Target, the molybdopterin synthase sulfur carrier subunit from Actinomycetota: MQISYYAGAADAAGLETEQLDADQLTVTELIGMLGTLHDGLAPVLTRCSLLVDGQRVDDPEELISAGSRIDVLPPFAGG

Starting binder, a 66-residue minibinder: PTLFERLSRARQVEVLVSLGEQFAASPAEAERIRRAIETAYEINDPPGDGQRLAMEIIERFARAAQ

The predicted pose of the binder on its target:
Amino acid sequence: MQISYYAGAADAAGLETEQLDADQLTVTELIGMLGTLHDGLAPVLTRCSLLVDGQRVDDPEELISAGSRIDVLPPFAGG
Amino acid sequence: PTLFERLSRARQVEVLVSLGEQFAASPAEAERIRRAIETAYEINDPPGDGQRLAMEIIERFARAAQ
């Protein structure tokens, strides 16, 4: 999986992109893993929209493929 | 307000998508860029904040395409 963070999510993660070497995950599992990898990212992730290969995902049980491209889009101004 | 800011939200999105798609390496990447810009406007209301996030998205892809 390739993860791209934008705006406040990139600030919290400390990087703009990363490659995650993981098998298929649910949305919930991915969010948990990212929050564990980066201190301070977990609370920001609760406010983010996730795109998986250009499709917005809201179902916590939806499966994400190992080869997917993930965009993490926070509200810009926060708020 | 600028000429861009006078456009409707839908027209602003169309302009920014057109700009961002210039940096896509494939049709799949173009679709990813388009959806990201559309989402930026959806999650940032009122106007202005959506434009800022969309511009960051475009700049990110432009740098990667160098």

The site lay across a face of the target's strands and the adjoining loops. Its hydrophobic residues included Tyr6, Leu51, Leu73 and Phe76, with charged Glu16, Arg56, Arg69 and Asp71 around them. The binder met this surface with its second and third helices and the loop between them.

Nothing was measured in a lab: all structures and outcomes here were computed. Each trial mutated the parent sequence, meaning the best binder up to that point, and was compared with it.

## Trial 1

For the R35L, A36Y, I43Y and R60L variant, predicted binding was far worse. No reliable bound structure emerged. In the parent sequence, binder Arg35 hydrogen-bonded to the backbone of target Gly54, while binder Arg60 formed a salt bridge with target Glu16. Leucine can do neither. The tyrosines also added bulk facing target Leu73, so several explanations were plausible.

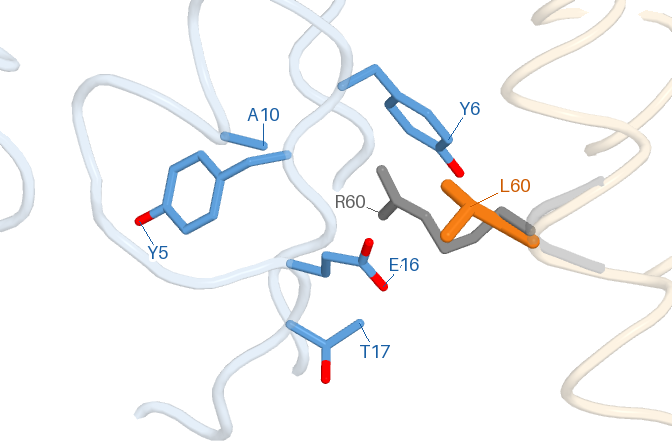
R60L laid onto the earlier pose near target Tyr5, Tyr6 and Glu16, with the old side chain gray, the new one orange and the target's residues blue. Each close-up shows one of several predicted models, with close polar atoms joined by dashes; the discussion ignores those that don't recur across predictions.

## Trial 2

Re: A36Q, E42D, D49L and R60N, the binder was predicted to hold the target far more loosely. Its placement became uncertain. Asparagine lacks the charge and reach that binder Arg60 used at target Glu16, and shortening binder Glu42 may have strained its salt bridge with target Arg56. Gln36 also put a polar group near target Leu51 and Leu73, while binder Asp49 had only grazed target Phe76.

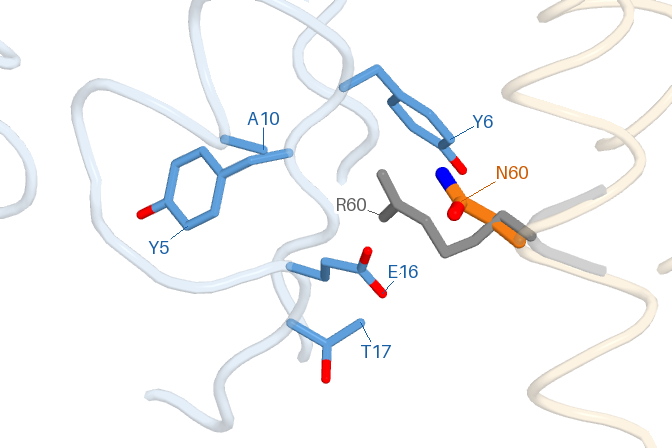
R60N laid onto the earlier pose, beside target Tyr5, Tyr6 and Glu16.

## Trial 3

Here's what I43L and L53Q did: they sharply lowered predicted affinity. Binder Ile43 had rested against target Ser49 and Leu73, and binder Leu53 against target Phe76, but the variant had no dependable pose. A polar glutamine probably suited that aromatic ring poorly, though leucine's different branching at 43 could also have mattered.

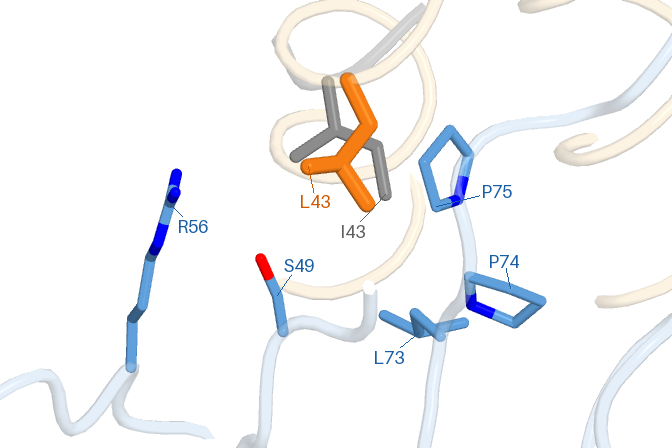
I43L among target Ser49, Leu73 and Pro75.

## Trial 4

Computed for L19I, A28R, E31Y and A36M: tighter binding to the target. In helix 2, binder Ala36 had only brushed target Leu51 and Leu73, whereas Met36 nestled against target Tyr6, Asp71 and Leu73. Binder Tyr31 reached target Gly54, where Glu31 had made no lasting contact. Positions 19 and 28 stayed off the interface, and binder Asn44 stopped leaning on target Phe76.

A flexible methionine filling spare hydrophobic space was a plausible explanation, as was the tyrosine's added surface, but neither was tested alone. All four mutations were carried forward.

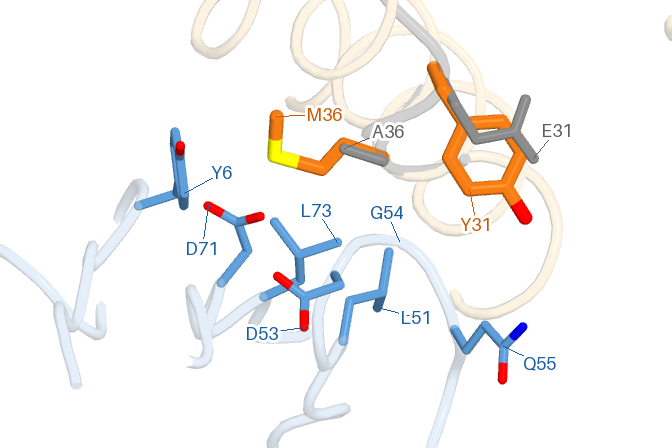
A36M and E31Y with target Tyr6, Leu51, Gly54, Asp71 and Leu73.

## Trial 5

For the E21Q and P46D variant, the modelled interface bound better. Neither binder position, 21 in helix 1 or 46 in the loop, touched the target consistently before or after. Binder Asn44 settled against target Phe76 again, perhaps because replacing proline relaxed the loop, but the contacts did not really explain the gain. Both mutations joined the parent sequence.

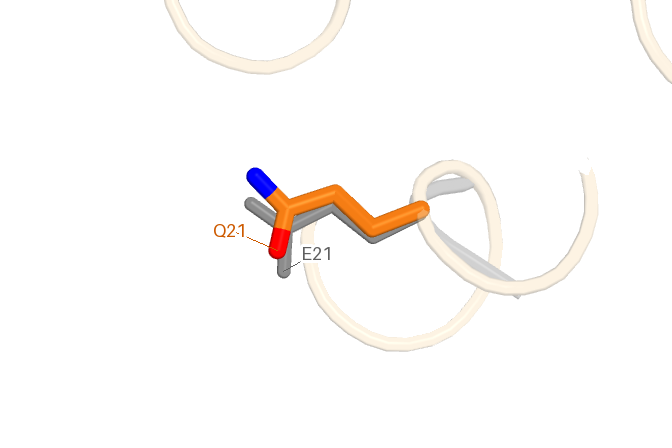
E21Q, with no target residue close enough to be drawn.

## Trial 6

Re: R35Q and L53K, the expected grip on the target was much looser. No convincing complex formed. Glutamine can donate a hydrogen bond, but may have been too short to replace binder Arg35 at the backbone of target Gly54. Meanwhile, lysine introduced a charge where binder Leu53 had offered target Phe76 a nonpolar surface. Either could have been responsible.

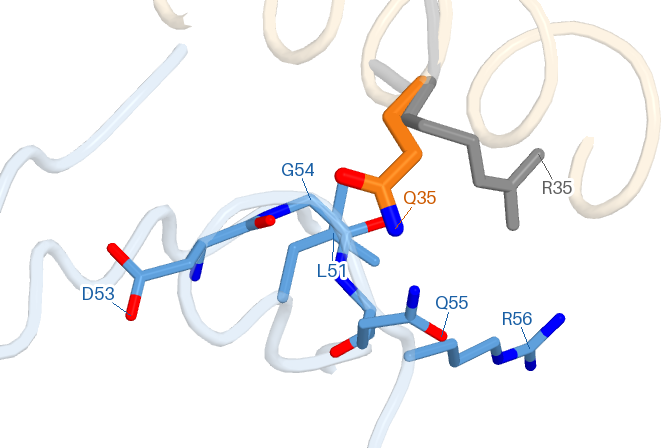
R35Q laid onto the earlier pose, near target Asp53, Gly54 and Gln55.

## Trial 7

Here's what N44S, E56R, R60S and F61R did: they cut predicted affinity heavily. The binder could no longer be placed with confidence. Its Asn44 had lain against target Pro75 and Phe76 and hydrogen-bonded to the latter's backbone, while its Arg60 had engaged target Tyr5, Tyr6 and Glu16. Serine was probably too small for either job. The new arginines also added positive charge where binder Glu56 had met target Ala7 and binder Phe61 had skimmed target Tyr6.

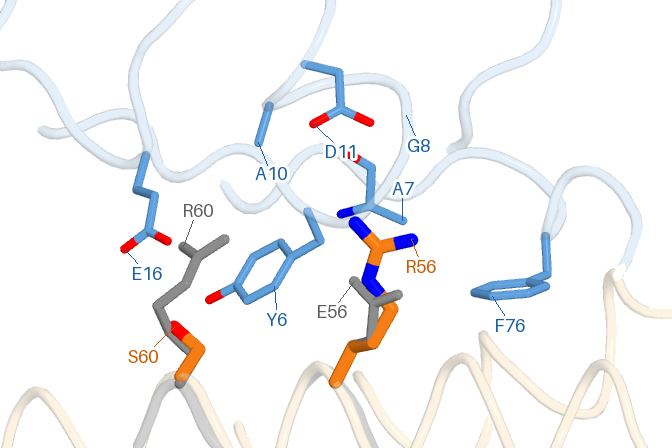
R60S and E56R laid onto the earlier pose, with target Tyr6, Ala7 and Glu16.

## Trial 8

Computed for D45E and Q51R: essentially unaltered binding. Neither the binder's loop position 45 nor its helix 3 position 51 made sustained contact in either form. Binder Asn44 again stopped leaning on target Phe76, suggesting that this contact alone mattered little. The parent sequence was kept.

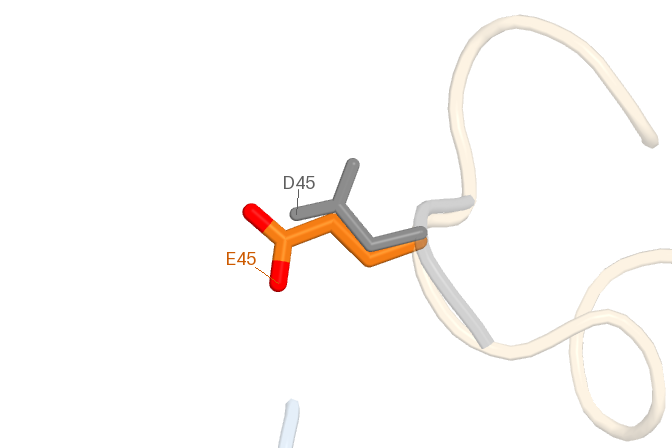
D45E, with no target residue near enough to show.

## Trial 9

For the R35M, M36Q, I57T and R63Y variant, computed binding was much worse. It yielded no trustworthy pose. Binder Met36 and Ile57 had both covered target Tyr6 and Leu73, and the more polar glutamine and threonine likely matched that patch poorly. The mutations also removed the groups through which binder Arg35 bonded to target Gly54 and binder Arg63 paired with target Glu16.

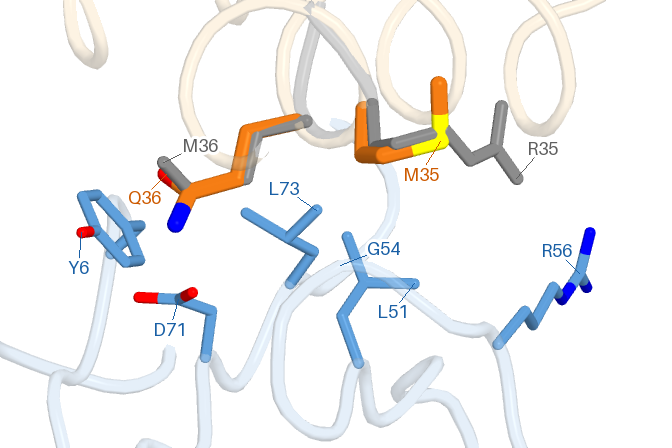
M36Q and R35M laid onto the earlier pose, among target Tyr6, Leu51, Gly54 and Leu73.

## Trial 10

Re: M36F and R52N, modelled binding was far looser. The binding mode was left unresolved. Binder Met36 had fitted among target Tyr6, Leu51, Asp71 and Leu73, a space that a rigid ring might crowd, as tyrosine might have in trial 1. However, shortening binder Arg52 could also have cost its contact with target Phe76.

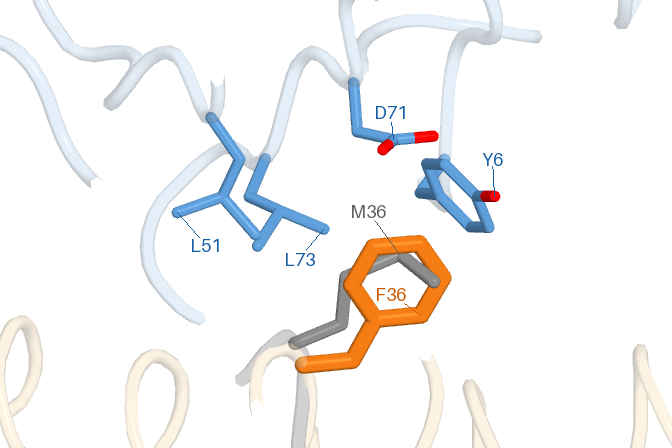
M36F with target Tyr6, Leu51, Asp71 and Leu73.

## Trial 11

Here's what L53I and R63H did: they lowered predicted affinity. Binder Ile53 still lay against target Phe76, but His63 did not keep the salt bridge that binder Arg63 had made with target Glu16. Histidine is shorter and mostly neutral, making this a likely cause. Binder Met36 also slipped off target Leu51, and binder Asn44 no longer leaned on target Phe76.

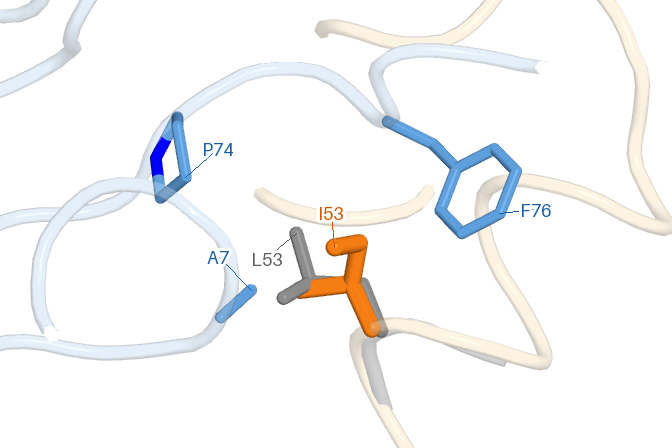
L53I beside target Ala7, Pro74 and Phe76.

## Trial 12

Computed for R32Q and M36I: much weaker binding. Binder Gln32 still touched target Arg69, but lacked Arg32's salt bridge to target Asp71 and its contact with target Asp53. Binder Ile36 kept target Leu51, Asp71 and Leu73 yet missed Tyr6, and binder Tyr31 left target Gly54. Both lost charge and shorter reach could have contributed.

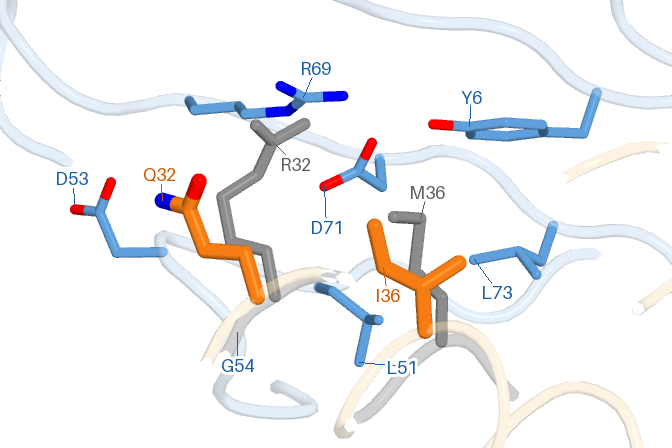
M36I and R32Q among target Tyr6, Leu51, Arg69, Asp71 and Leu73.

## Trial 13

For the R32E and I43L variant, the interface was predicted to bind far worse. Binder Glu32 lost the salt bridge to target Asp71 and sat against target Gly54 and the like-charged Asp53. Binder Leu43 kept target Leu73 but traded Pro75 for Ser49, while binder Arg35 lost its hydrogen bond to target Gly54. Although binder Arg32 had been close to the positive target Arg69, the neighboring aspartates apparently counted for more.

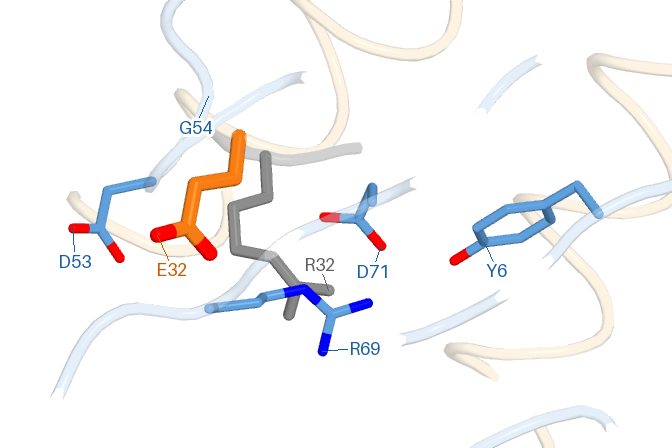
R32E near target Asp53, Gly54, Arg69 and Asp71.

## Trial 14

Re: M36F, D49L, L53A and E56N, the binder was expected to hold on far less tightly. No credible docked arrangement remained. Besides the possible crowding at 36, alanine removed most of binder Leu53's surface against target Phe76. Binder Asp49, also against that ring, and binder Glu56, against target Ala7, were replaced too, so no single cause could be isolated.

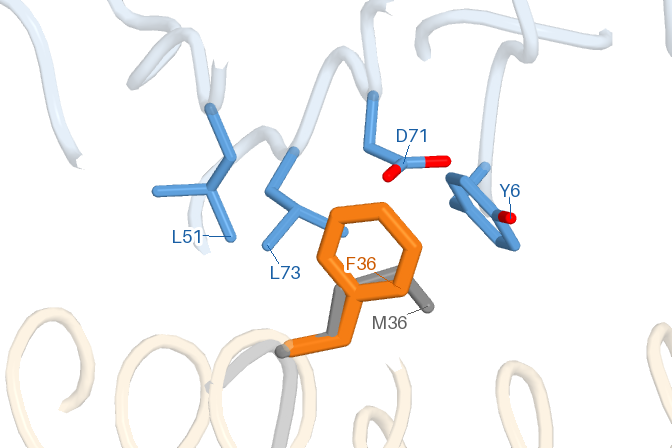
M36F laid onto the earlier pose, facing target Tyr6, Leu51, Asp71 and Leu73.

## Trial 15

Here's what R32T and N44M did: they greatly reduced modelled affinity. Binder Thr32 hydrogen-bonded to the backbone of target Asp53, but the Asp71 salt bridge was gone. Binder Met44 only grazed target Pro74, giving up Asn44's hold on target Pro75 and Phe76. Binder Tyr31 and Arg35 also lost their contact and hydrogen bond, respectively, with target Gly54. New contacts with target Pro74 and Tyr6 evidently did not compensate.

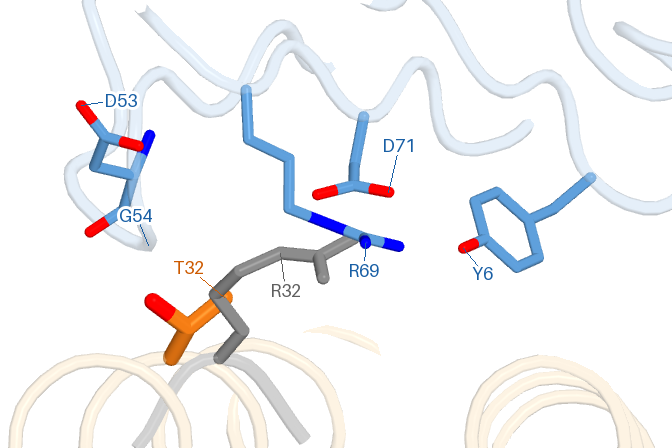
R32T beside target Asp53, Gly54, Arg69 and Asp71.

## Trial 16

Computed for R28K, L53Y, R60M and R63Q: far weaker binding. Binder Tyr53 kept target Phe76, added Ala7 and Pro74, and hydrogen-bonded to the Pro74 backbone. However, binder Met60 retained only target Tyr6 and Gln63 lost steady contact, leaving target Glu16 without its salt bridges. Binder Glu56 and Ile57 also came away from target Ala7 and Tyr6, respectively, while position 28 remained uninvolved. These losses probably outweighed anything the tyrosine added.

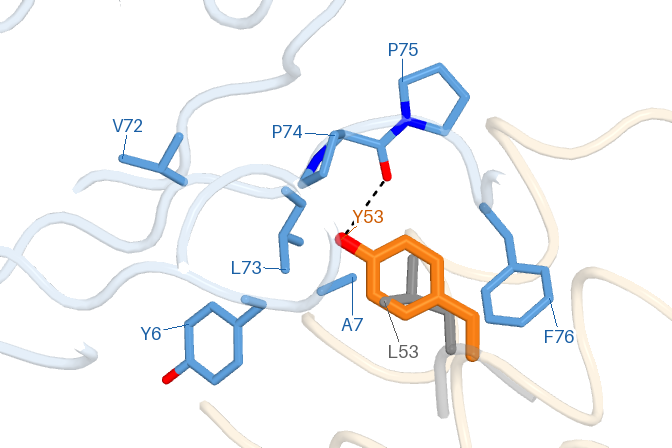
L53Y with target Ala7, Pro74 and Phe76.

## The best design and what the target wanted

The best design came from trial 5 and carried L19I, E21Q, A28R, E31Y, A36M and P46D. It had a confidently modelled interface and was predicted to bind far better than the start.

Final sequence: PTLFERLSRARQVEVLVSIGQQFAASPREAYRIRRMIETAYEINDDPGDGQRLAMEIIERFARAAQ

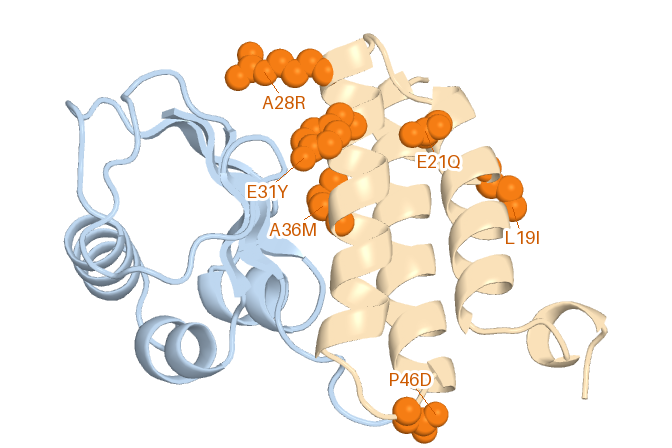
The whole final complex, with the target pale blue, the binder pale orange and the side chains that differ from the start as orange spheres.

Every trial changed several residues, so preferences at individual positions remained inferences. At the center, the predictions favored nonpolar binder side chains of the right shape: a long, flexible Met36 and Ile57 over target Tyr6 and Leu73, Ile43 against target Leu73 and Pro75, and Leu53 against target Phe76. Binder Thr39, never varied, covered target Leu51 and Leu73.

Around that center, they favored long, charged partners. Binder Arg32 paired with target Asp71, binder Arg60 and Arg63 with target Glu16, and binder Glu42 with target Arg56. Binder Arg35 and Asn44 supplied hydrogen bonds to the backbone of target Gly54 and Phe76, respectively, and binder Tyr31 added cover over Gly54.

The predictions disfavored every variant that replaced the binder's arginine at 32, 35, 60 or 63, put an aromatic or polar residue at 36, or exchanged Ile43 or Leu53, even for a close relative. Swaps away from the interface, as at binder positions 45 and 51, appeared much better tolerated.